Target, a DUF1836 domain-containing protein from Brevibacillus (possibly a single domain of it): MSQEFTYYDWFLEQNLTSEQESKLNILLYLISDKLTHEKIVEDYDRKIRQTAPEFVHILDAPEITHELIITTLVANFQLTRESVSQMFEGMRNQGNFAKLAEFMKEYK

Starting binder, a nanobody numbered sequentially along its chain rather than by an antibody scheme: QVQLVESGGGLVQPGGSLRLSCAASGIIYRILYMGWYRQAPGKQRELVARSLNERYQRYADSVKGRFTISRDNDKSTVYLQMNSLKPEDTAVYYCNIFYQGRDYFDFGHSWGQGTQVTVSS

Predicted structure:
Amino acid sequence: MSQEFTYYDWFLEQNLTSEQESKLNILLYLISDKLTHEKIVEDYDRKIRQTAPEFVHILDAPEITHELIITTLVANFQLTRESVSQMFEGMRNQGNFAKLAEFMKEYK
Amino acid sequence: QVQLVESGGGLVQPGGSLRLSCAASGIIYRILYMGWYRQAPGKQRELVARSLNERYQRYADSVKGRFTISRDNDKSTVYLQMNSLKPEDTAVYYCNIFYQGRDYFDFGHSWGQGTQVTVSS
């Protein structure tokens, strides 16, 4: 059976609330923007500080590291490190969040 | 706010086919994933099919090989092709999407009102 495990397979298994779904996507896009060194638009910066203050340490980090990404995911979504690893495998298989998934491949 | 309208239900004989449509209206940048669910009277709503993206689809065992989920991004429309229909497929069918609106702070779920499918001789 050719059933590659995908990001949305993983996502749906987490049984996240609607708020958690939104915040996870906010975090993943924020990390992706930081990894590509794109400037965060000022309205976006303000929205994160107001609505997702738990991610401000990502927003303000001078450099995004593997451990910073993992610890933020684990703490904010009650995930295990193994589950986070499975998430990134799903991203690689599905082809979404490609820069982030590639960055995390080096961490094993 | 995104609204979903299902259509294409009806009465069909066993072995027949129907194609359900789910038309989305409102501001949608993209549909992230989508699903079809069904609920027969007195039963719990159950998953029928999910499209995780254009390449990856998942099906309940009871419909695998008979039903096909697809999408037309140009029309913001999701389809369920139902072949070899059985009386057990009789239910109200609902579509559901997880979508992105204007920016990546704007995520939401939407459910359709349902369309009746009846398989009977």

The site on the target was mostly helical. One stretch presented Tyr8, Asp9, Phe11 and Leu12, with loop residues Gln3, Glu4 and Thr6 and helical Asn93 and Gln94 nearby. Another ran from Glu21 through Asn25, Ile26 and Tyr29 to Asp33, alongside Tyr44, Lys47 and Ile48. The binder's CDR1 and CDR2 loops met the first region, while CDR3 reached from Phe11 across the second. All structures and binding outcomes described here came from computational prediction, not experiment.

Each trial edited the parent sequence, meaning the best design up to that point, and was compared with it. Edited positions always belong to the binder.

Trial 1 was L32W+Y56H. In CDR1, Leu32 only grazed the target's Tyr8. In CDR2, Tyr56 hydrogen-bonded to the target's Glu4 and Asn93 backbone and lay against Glu4, Thr6 and Gln94. The variant was predicted to bind more weakly. The pose shifted: Trp32 met the target's Asn96, His56 had no lasting contact, and binder Tyr33 left Phe11 and Leu12. New contacts, including a salt bridge from binder Arg50 to Asp9, apparently did not make up for this. Neither edit could be blamed individually.

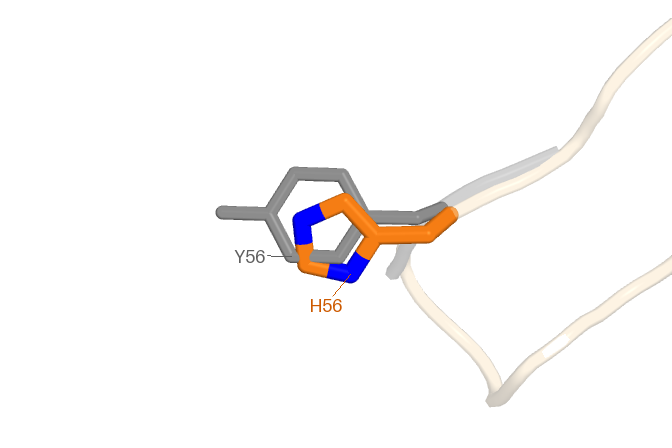
Y56H with the old binder laid onto the new pose, the old side chain gray and the new orange; target residues, blue in close-ups, are too distant to appear here. The close-ups each come from a single predicted structure, whose polar contacts are dashed; the text counts only contacts that most of the models share.

Trial 2, D103G, removed a CDR3 aspartate that formed a salt bridge with the target's Lys47. It was predicted to destabilize the complex severely, and no reliable pose emerged. Glycine both deletes the charge and loosens the backbone, and either could have unsettled the loop.

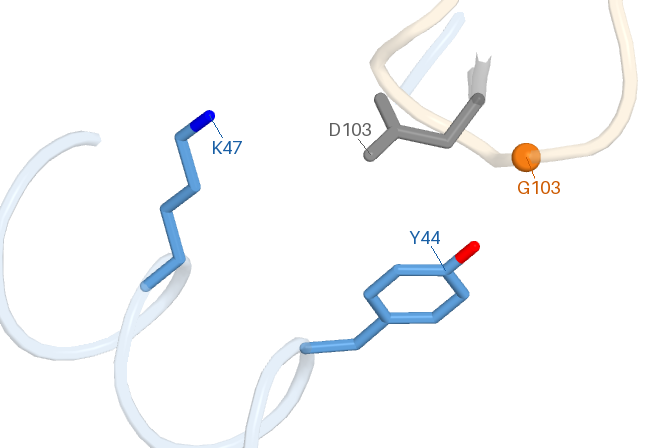
D103G beside target Tyr44 and Lys47.

In trial 3, F105A shortened a CDR3 residue whose ring nestled among the target's Ile26, Tyr44, Lys47 and Ile48. Much weaker binding was predicted, with no dependable placement of the nanobody. A methyl group probably left this hydrophobic hollow largely empty.

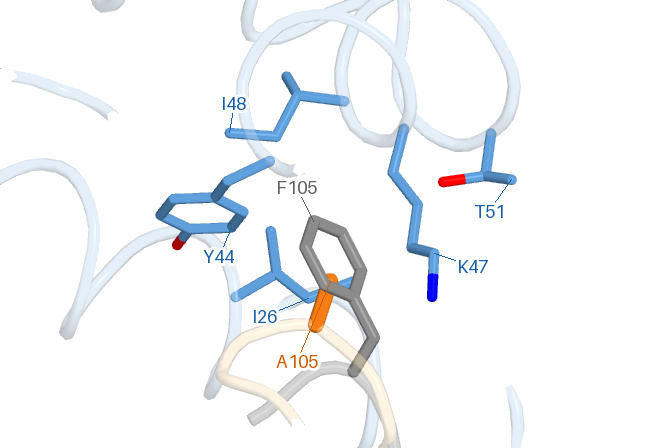
F105A with target Ile26, Tyr44, Lys47, Ile48 and Thr51.

Trial 4 replaced the same ring with a branched aliphatic side chain, F105L. Predicted binding was essentially unchanged, and the parent was retained. Leu105 kept the target's Ile26 and Ile48 and reached Tyr29 instead of Tyr44 and Lys47, while contacts elsewhere were reshuffled. The hollow seemed to need hydrophobic bulk more than aromaticity.

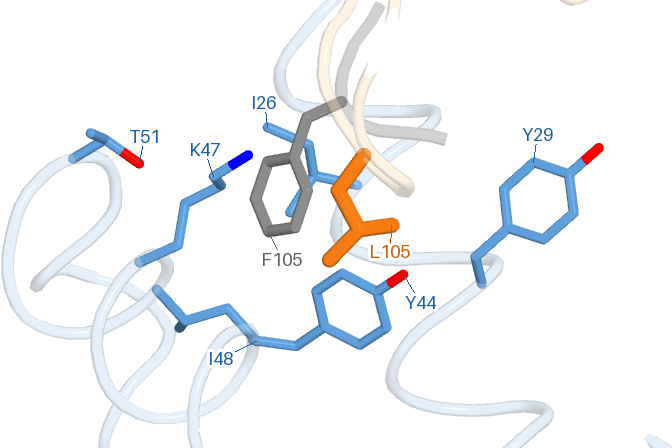
F105L among target Ile26, Tyr29, Tyr44, Lys47 and Ile48.

Trial 5 combined Y104G+F107V in CDR3. Tyr104 had rested on the target's Tyr29 and Tyr44, and Phe107 on Asn25 and Tyr29. The pair was predicted to destabilize the complex greatly, leaving its geometry uncertain. Removing both rings from around Tyr29 plausibly cost too much packing, although their separate shares were unknown.

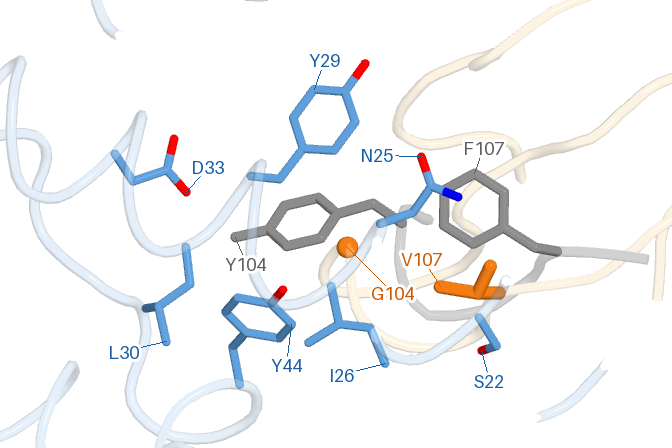
Y104G+F107V near target Asn25, Ile26, Tyr29 and Tyr44.

Trial 6, F105S, put a small polar residue where the ring had met the target's Ile26, Tyr44, Lys47 and Ile48. This variant was predicted to bind far more weakly and had no trustworthy pose. Like alanine, serine was probably too short, and its hydroxyl would be poorly satisfied among hydrocarbon groups.

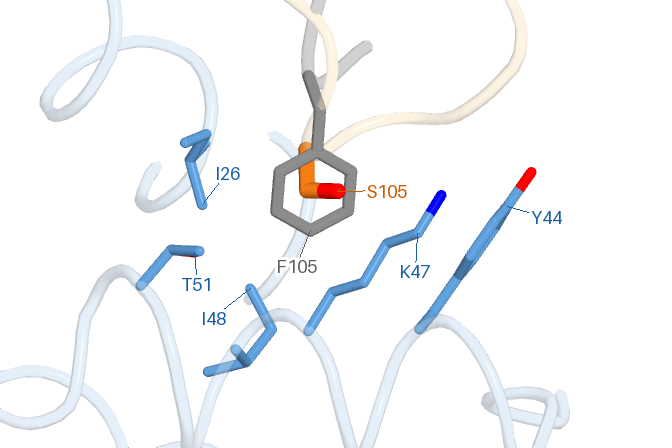
F105S facing target Ile26, Tyr44, Lys47 and Ile48.

Trial 7 made Y104M alone, changing the ring that lay on the target's Tyr29 and Tyr44. The prediction was weaker binding, without a well-defined pose. Methionine may have fallen short because it offers neither a flat face for packing nor a strongly polar tip.

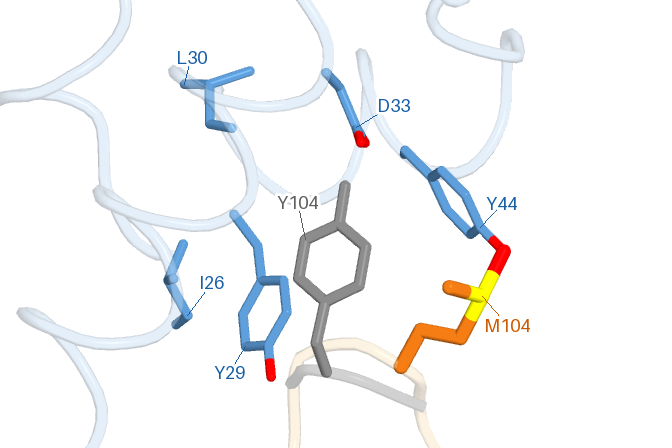
Y104M near target Ile26, Tyr29, Asp33 and Tyr44.

In trial 8, Y104F+F105A took the hydroxyl from the residue against the target's Tyr29 and Tyr44, and the ring from its neighbor in the Ile26 and Ile48 hollow. The complex was predicted to be strongly destabilized, and the nanobody could not be placed with confidence. F105A had done as much alone, so this revealed little about the hydroxyl.

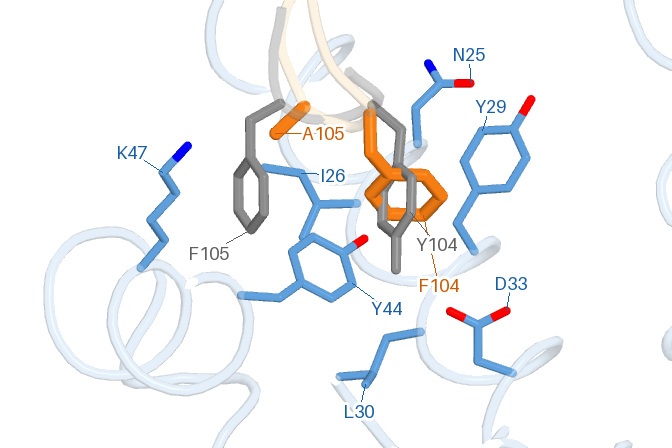
Y104F+F105A laid onto the earlier design's pose, with target Ile26, Tyr29, Tyr44 and Lys47.

Trial 9, L32P+F105L, altered the light contact with the target's Tyr8 and the ring in the hollow. It was predicted to bind more weakly. Leu105 still met Ile26, Tyr44 and Lys47, but Pro32 had no persistent partner and binder Tyr33 lost Phe11. Since F105L alone had been neutral, proline was the likelier cause, perhaps by constraining the backbone next to Tyr33.

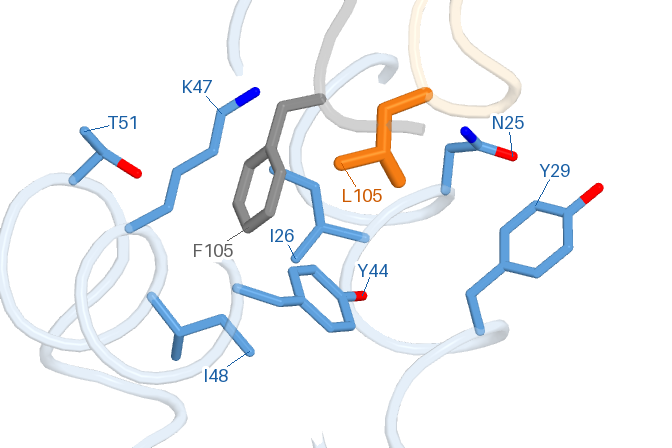
F105L with target Ile26, Tyr44, Lys47 and Ile48.

Trial 10, Y33W, enlarged the CDR1 ring that sat against the target's Tyr8, Phe11 and Leu12. The edit was predicted to destabilize the complex. Trp33 retained only Leu12, and gains elsewhere, such as a hydrogen bond from binder Arg30 to Tyr29, did not compensate. The larger indole apparently could not sit where tyrosine had.

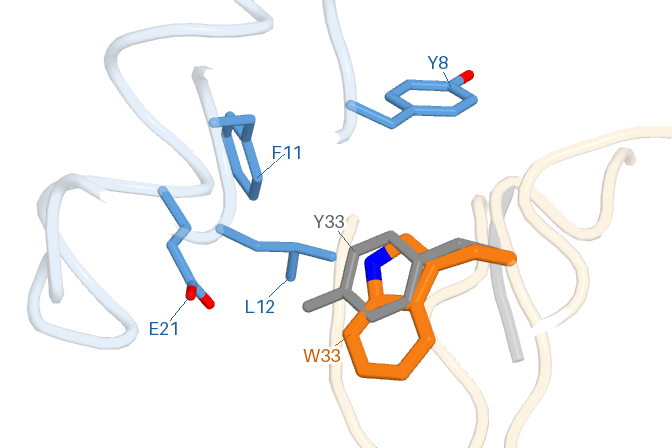
Y33W beside target Tyr8, Phe11, Leu12 and Glu21.

Trial 11 was Y104R+F105W, changing the ring on the target's Tyr29 and Tyr44 together with the ring among Ile26, Tyr44, Lys47 and Ile48. Weaker binding was predicted, and the pose was unreliable. Tryptophan may have overfilled the hollow, but this pair could not separate that effect from the arginine's.

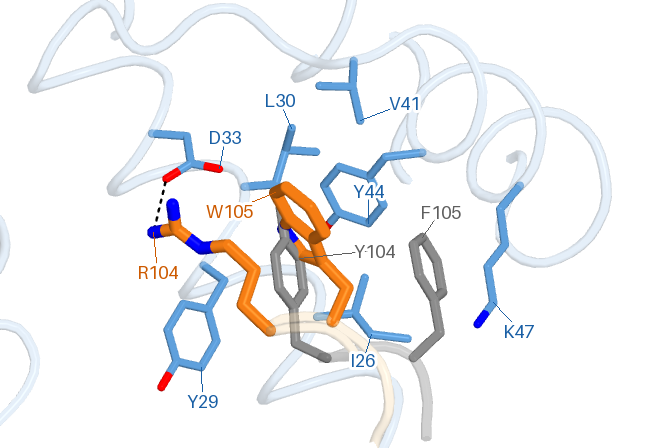
Y104R+F105W near target Ile26, Tyr29, Asp33, Tyr44 and Lys47.

Trial 12, N53S, shortened a CDR2 residue that just brushed the target's Gln94. The variant was predicted to bind more tightly and became the parent sequence. Ser53 touched Gln94 just as lightly, while binder Arg58 gained packing and a hydrogen bond with Gln3. A smaller side chain may have let CDR2 settle, though the local contacts did not explain the gain.

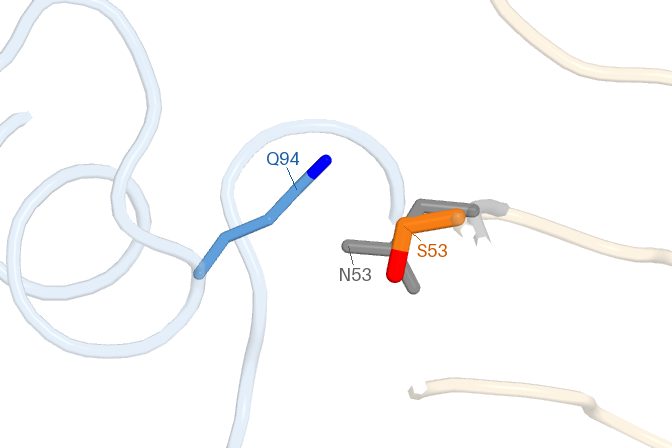
N53S next to target Gln94.

Trial 13 applied R30D+R50V to this parent. Arg30 in CDR1 had scarcely reached the target's Tyr29, and Arg50 in CDR2 had leaned on Leu12. Together they were predicted to weaken binding greatly. Asp30 hydrogen-bonded to Tyr29 and Val50 met Tyr8, but binder Tyr33 lost Phe11 and Leu12, and binder Phe98 also lost Phe11. Uncovering that hydrophobic patch likely outweighed the new hydrogen bond, whichever edit caused it.

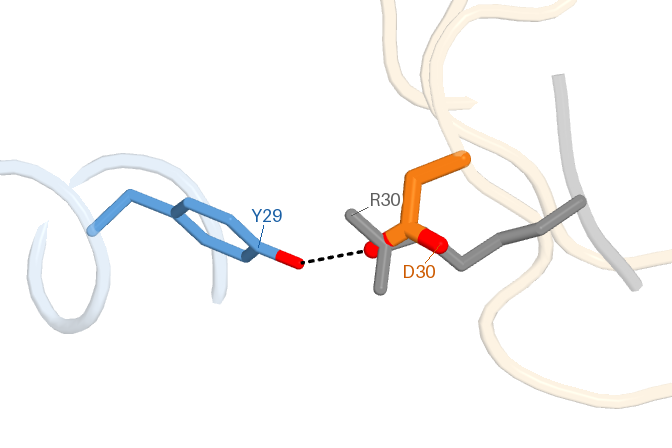
R30D beside target Tyr29.

In trial 14, R55Y+Y104W changed a CDR2 arginine in marginal contact with the target's Asn93 and the tyrosine against Tyr29 and Tyr44. A large destabilization of the complex was predicted, with no credible pose. Either new ring might have fitted badly, and neither was tested alone.

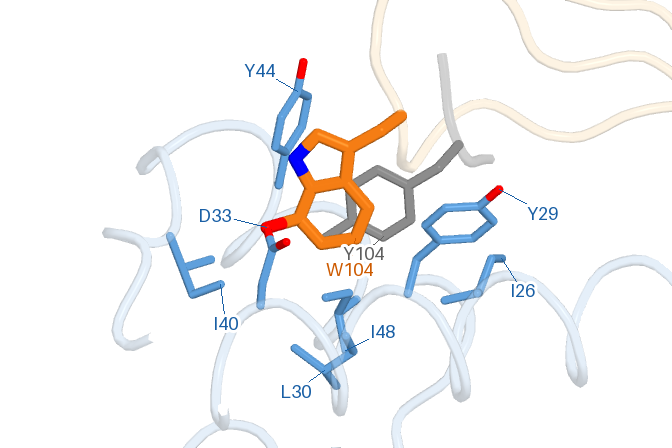
Y104W with target Ile26, Tyr29, Leu30, Asp33 and Tyr44.

Trial 15 was L52Y in CDR2. Leu52 lay against the target's Tyr8, and its backbone hydrogen-bonded to Gln94. The variant was predicted to bind much more weakly, and its position on the target was unresolved. A longer, rigid side chain probably crowded a spot where the binder's backbone came close to the target.

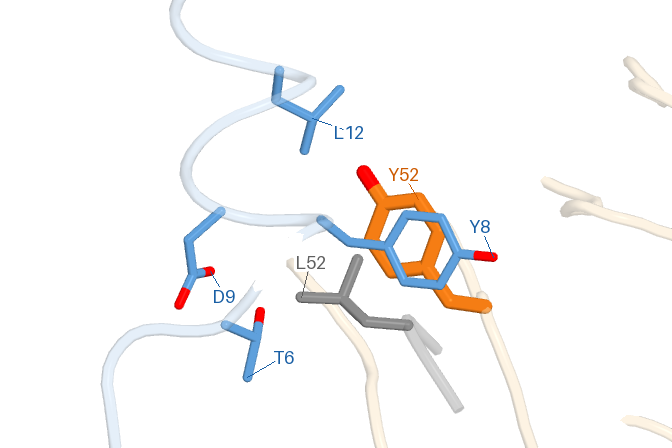
L52Y near target Thr6, Tyr8, Asp9 and Leu12.

Trial 16, S53K, placed a long, charged side chain where serine skimmed the target's Gln94. It was predicted to destabilize the complex sharply and gave no convincing pose. Together with the gain from asparagine to serine, this suggested limited room here, although charge could also have mattered.

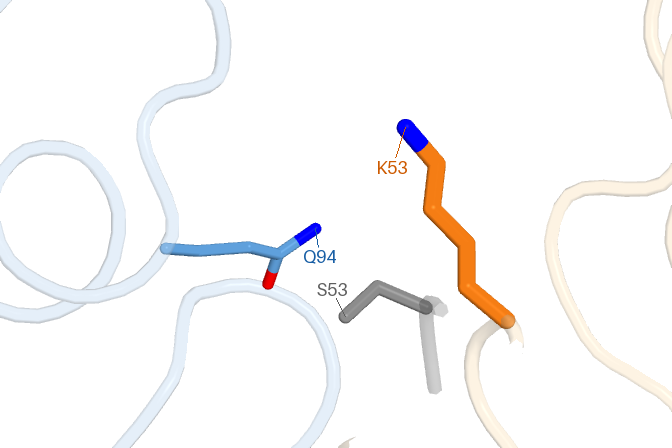
S53K beside target Gln94.

Trial 17 made Y56H by itself. In this parent, Tyr56 rested on the target's Glu4 and Thr6 and hydrogen-bonded to Glu4 and the Asn93 backbone. Tighter binding was predicted, and the edit was carried forward. His56 gave up the Asn93 bond, kept the Glu4 and Thr6 contacts and reached Gln94, against which binder Ser53 now also packed. The compact polar ring may have allowed a closer approach. In trial 1, the same edit had been accompanied by Trp32 and Asn53, so its value evidently depended on context.

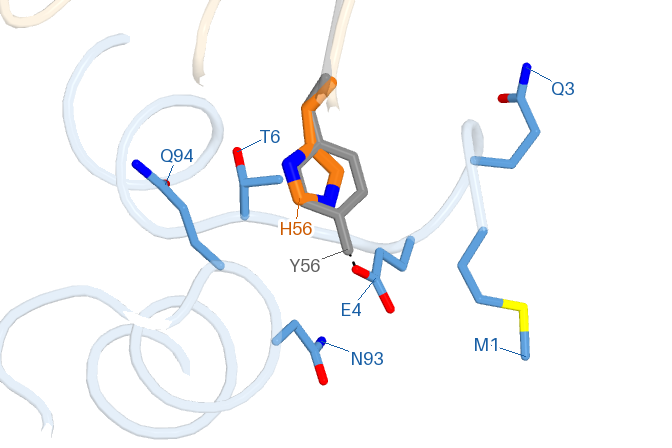
Y56H with target Gln3, Glu4, Thr6, Asn93 and Gln94.

Trial 18 combined R55S+F107I. Arg55 by then formed a salt bridge with the target's Glu4 and a hydrogen bond to the Asn93 backbone, while Phe107 lay on Asn25 and Tyr29. The pair was predicted to stabilize the complex, and both edits entered the parent sequence. Ser55 made no regular contact and His56 lost Gln94, but Ile107 settled against Glu21, Ser22 and Asn25. Binder Tyr104 gained packing with Ile26 and a backbone hydrogen bond to Asn25. Better seating of CDR3 may have outweighed the lost salt bridge, though neither edit could be credited alone.

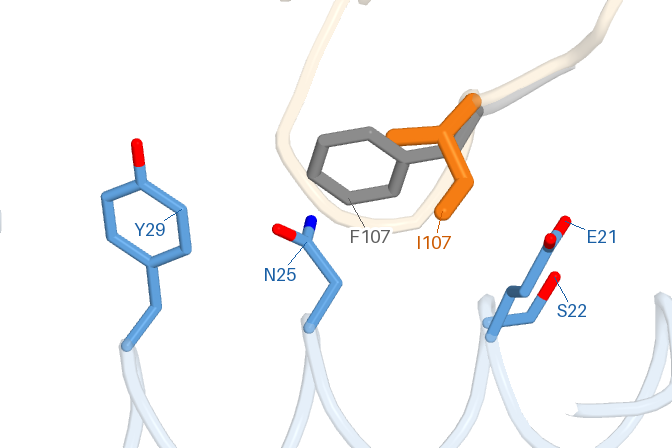
F107I along target Glu21, Ser22, Asn25 and Tyr29.

Trial 19, Y104R, replaced the tyrosine now touching the target's Ile26, Tyr29 and Tyr44 and bonded through its backbone to Asn25. Predicted binding stayed about level, so the parent was kept. Arg104 preserved the backbone bond and the Tyr29 contact, and exchanged Ile26 and Tyr44 for a salt bridge with Asp33. Binder Leu52 also lost contact with Asp9. The charge pair seemingly offset the lost packing.

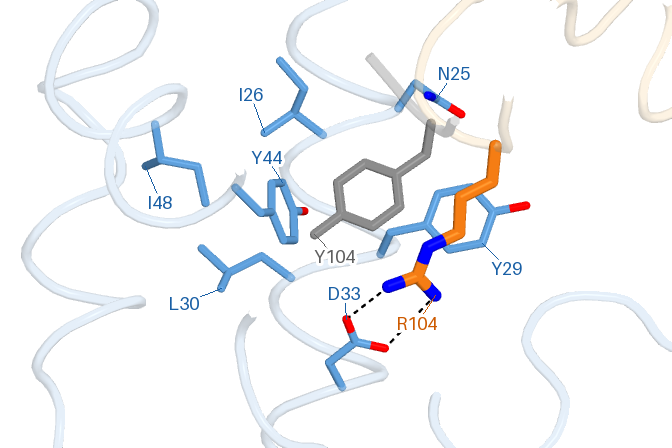
Y104R with target Asn25, Ile26, Tyr29, Asp33 and Tyr44.

The best design overall carried N53S+R55S+Y56H+F107I. It was predicted to bind far more tightly than the starting nanobody, with a confidently modelled interface.

Final sequence: QVQLVESGGGLVQPGGSLRLSCAASGIIYRILYMGWYRQAPGKQRELVARSLSESHQRYADSVKGRFTISRDNDKSTVYLQMNSLKPEDTAVYYCNIFYQGRDYFDIGHSWGQGTQVTVSS

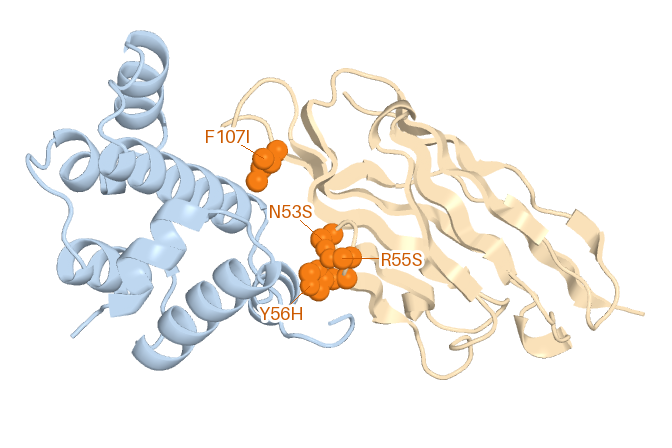
The final complex, with the target pale blue, the binder pale orange and side chains that differ from the start as orange spheres.

For this target, the predictions favored a CDR3 that combined hydrophobic packing with polar anchors. Binder position 105 needed phenylalanine or leucine against the target's Ile26 and Ile48, and Asp103 was best kept opposite Lys47. Position 104 suited tyrosine on Tyr29 or, in the final background, arginine reaching Asp33. Ile107, which arrived together with Ser55, lay along the helix bearing Glu21 and Asn25, and binder His109 hydrogen-bonded to Glu21.

Across the interface, the predictions favored covering the target's Tyr8, Phe11 and Leu12 with binder Tyr33, Arg50, Leu52 and Phe98. CDR2 did best with a small serine at 53 beside Gln94, histidine at 56 bonded to Glu4, and Arg58 paired with Asp9. They argued against alanine or serine at 105, glycine at 103, methionine at 104, larger rings at 33 or 52, lysine at 53 and probably proline at 32. An added hydrogen bond or salt bridge was not enough in variants that uncovered Phe11 and Leu12.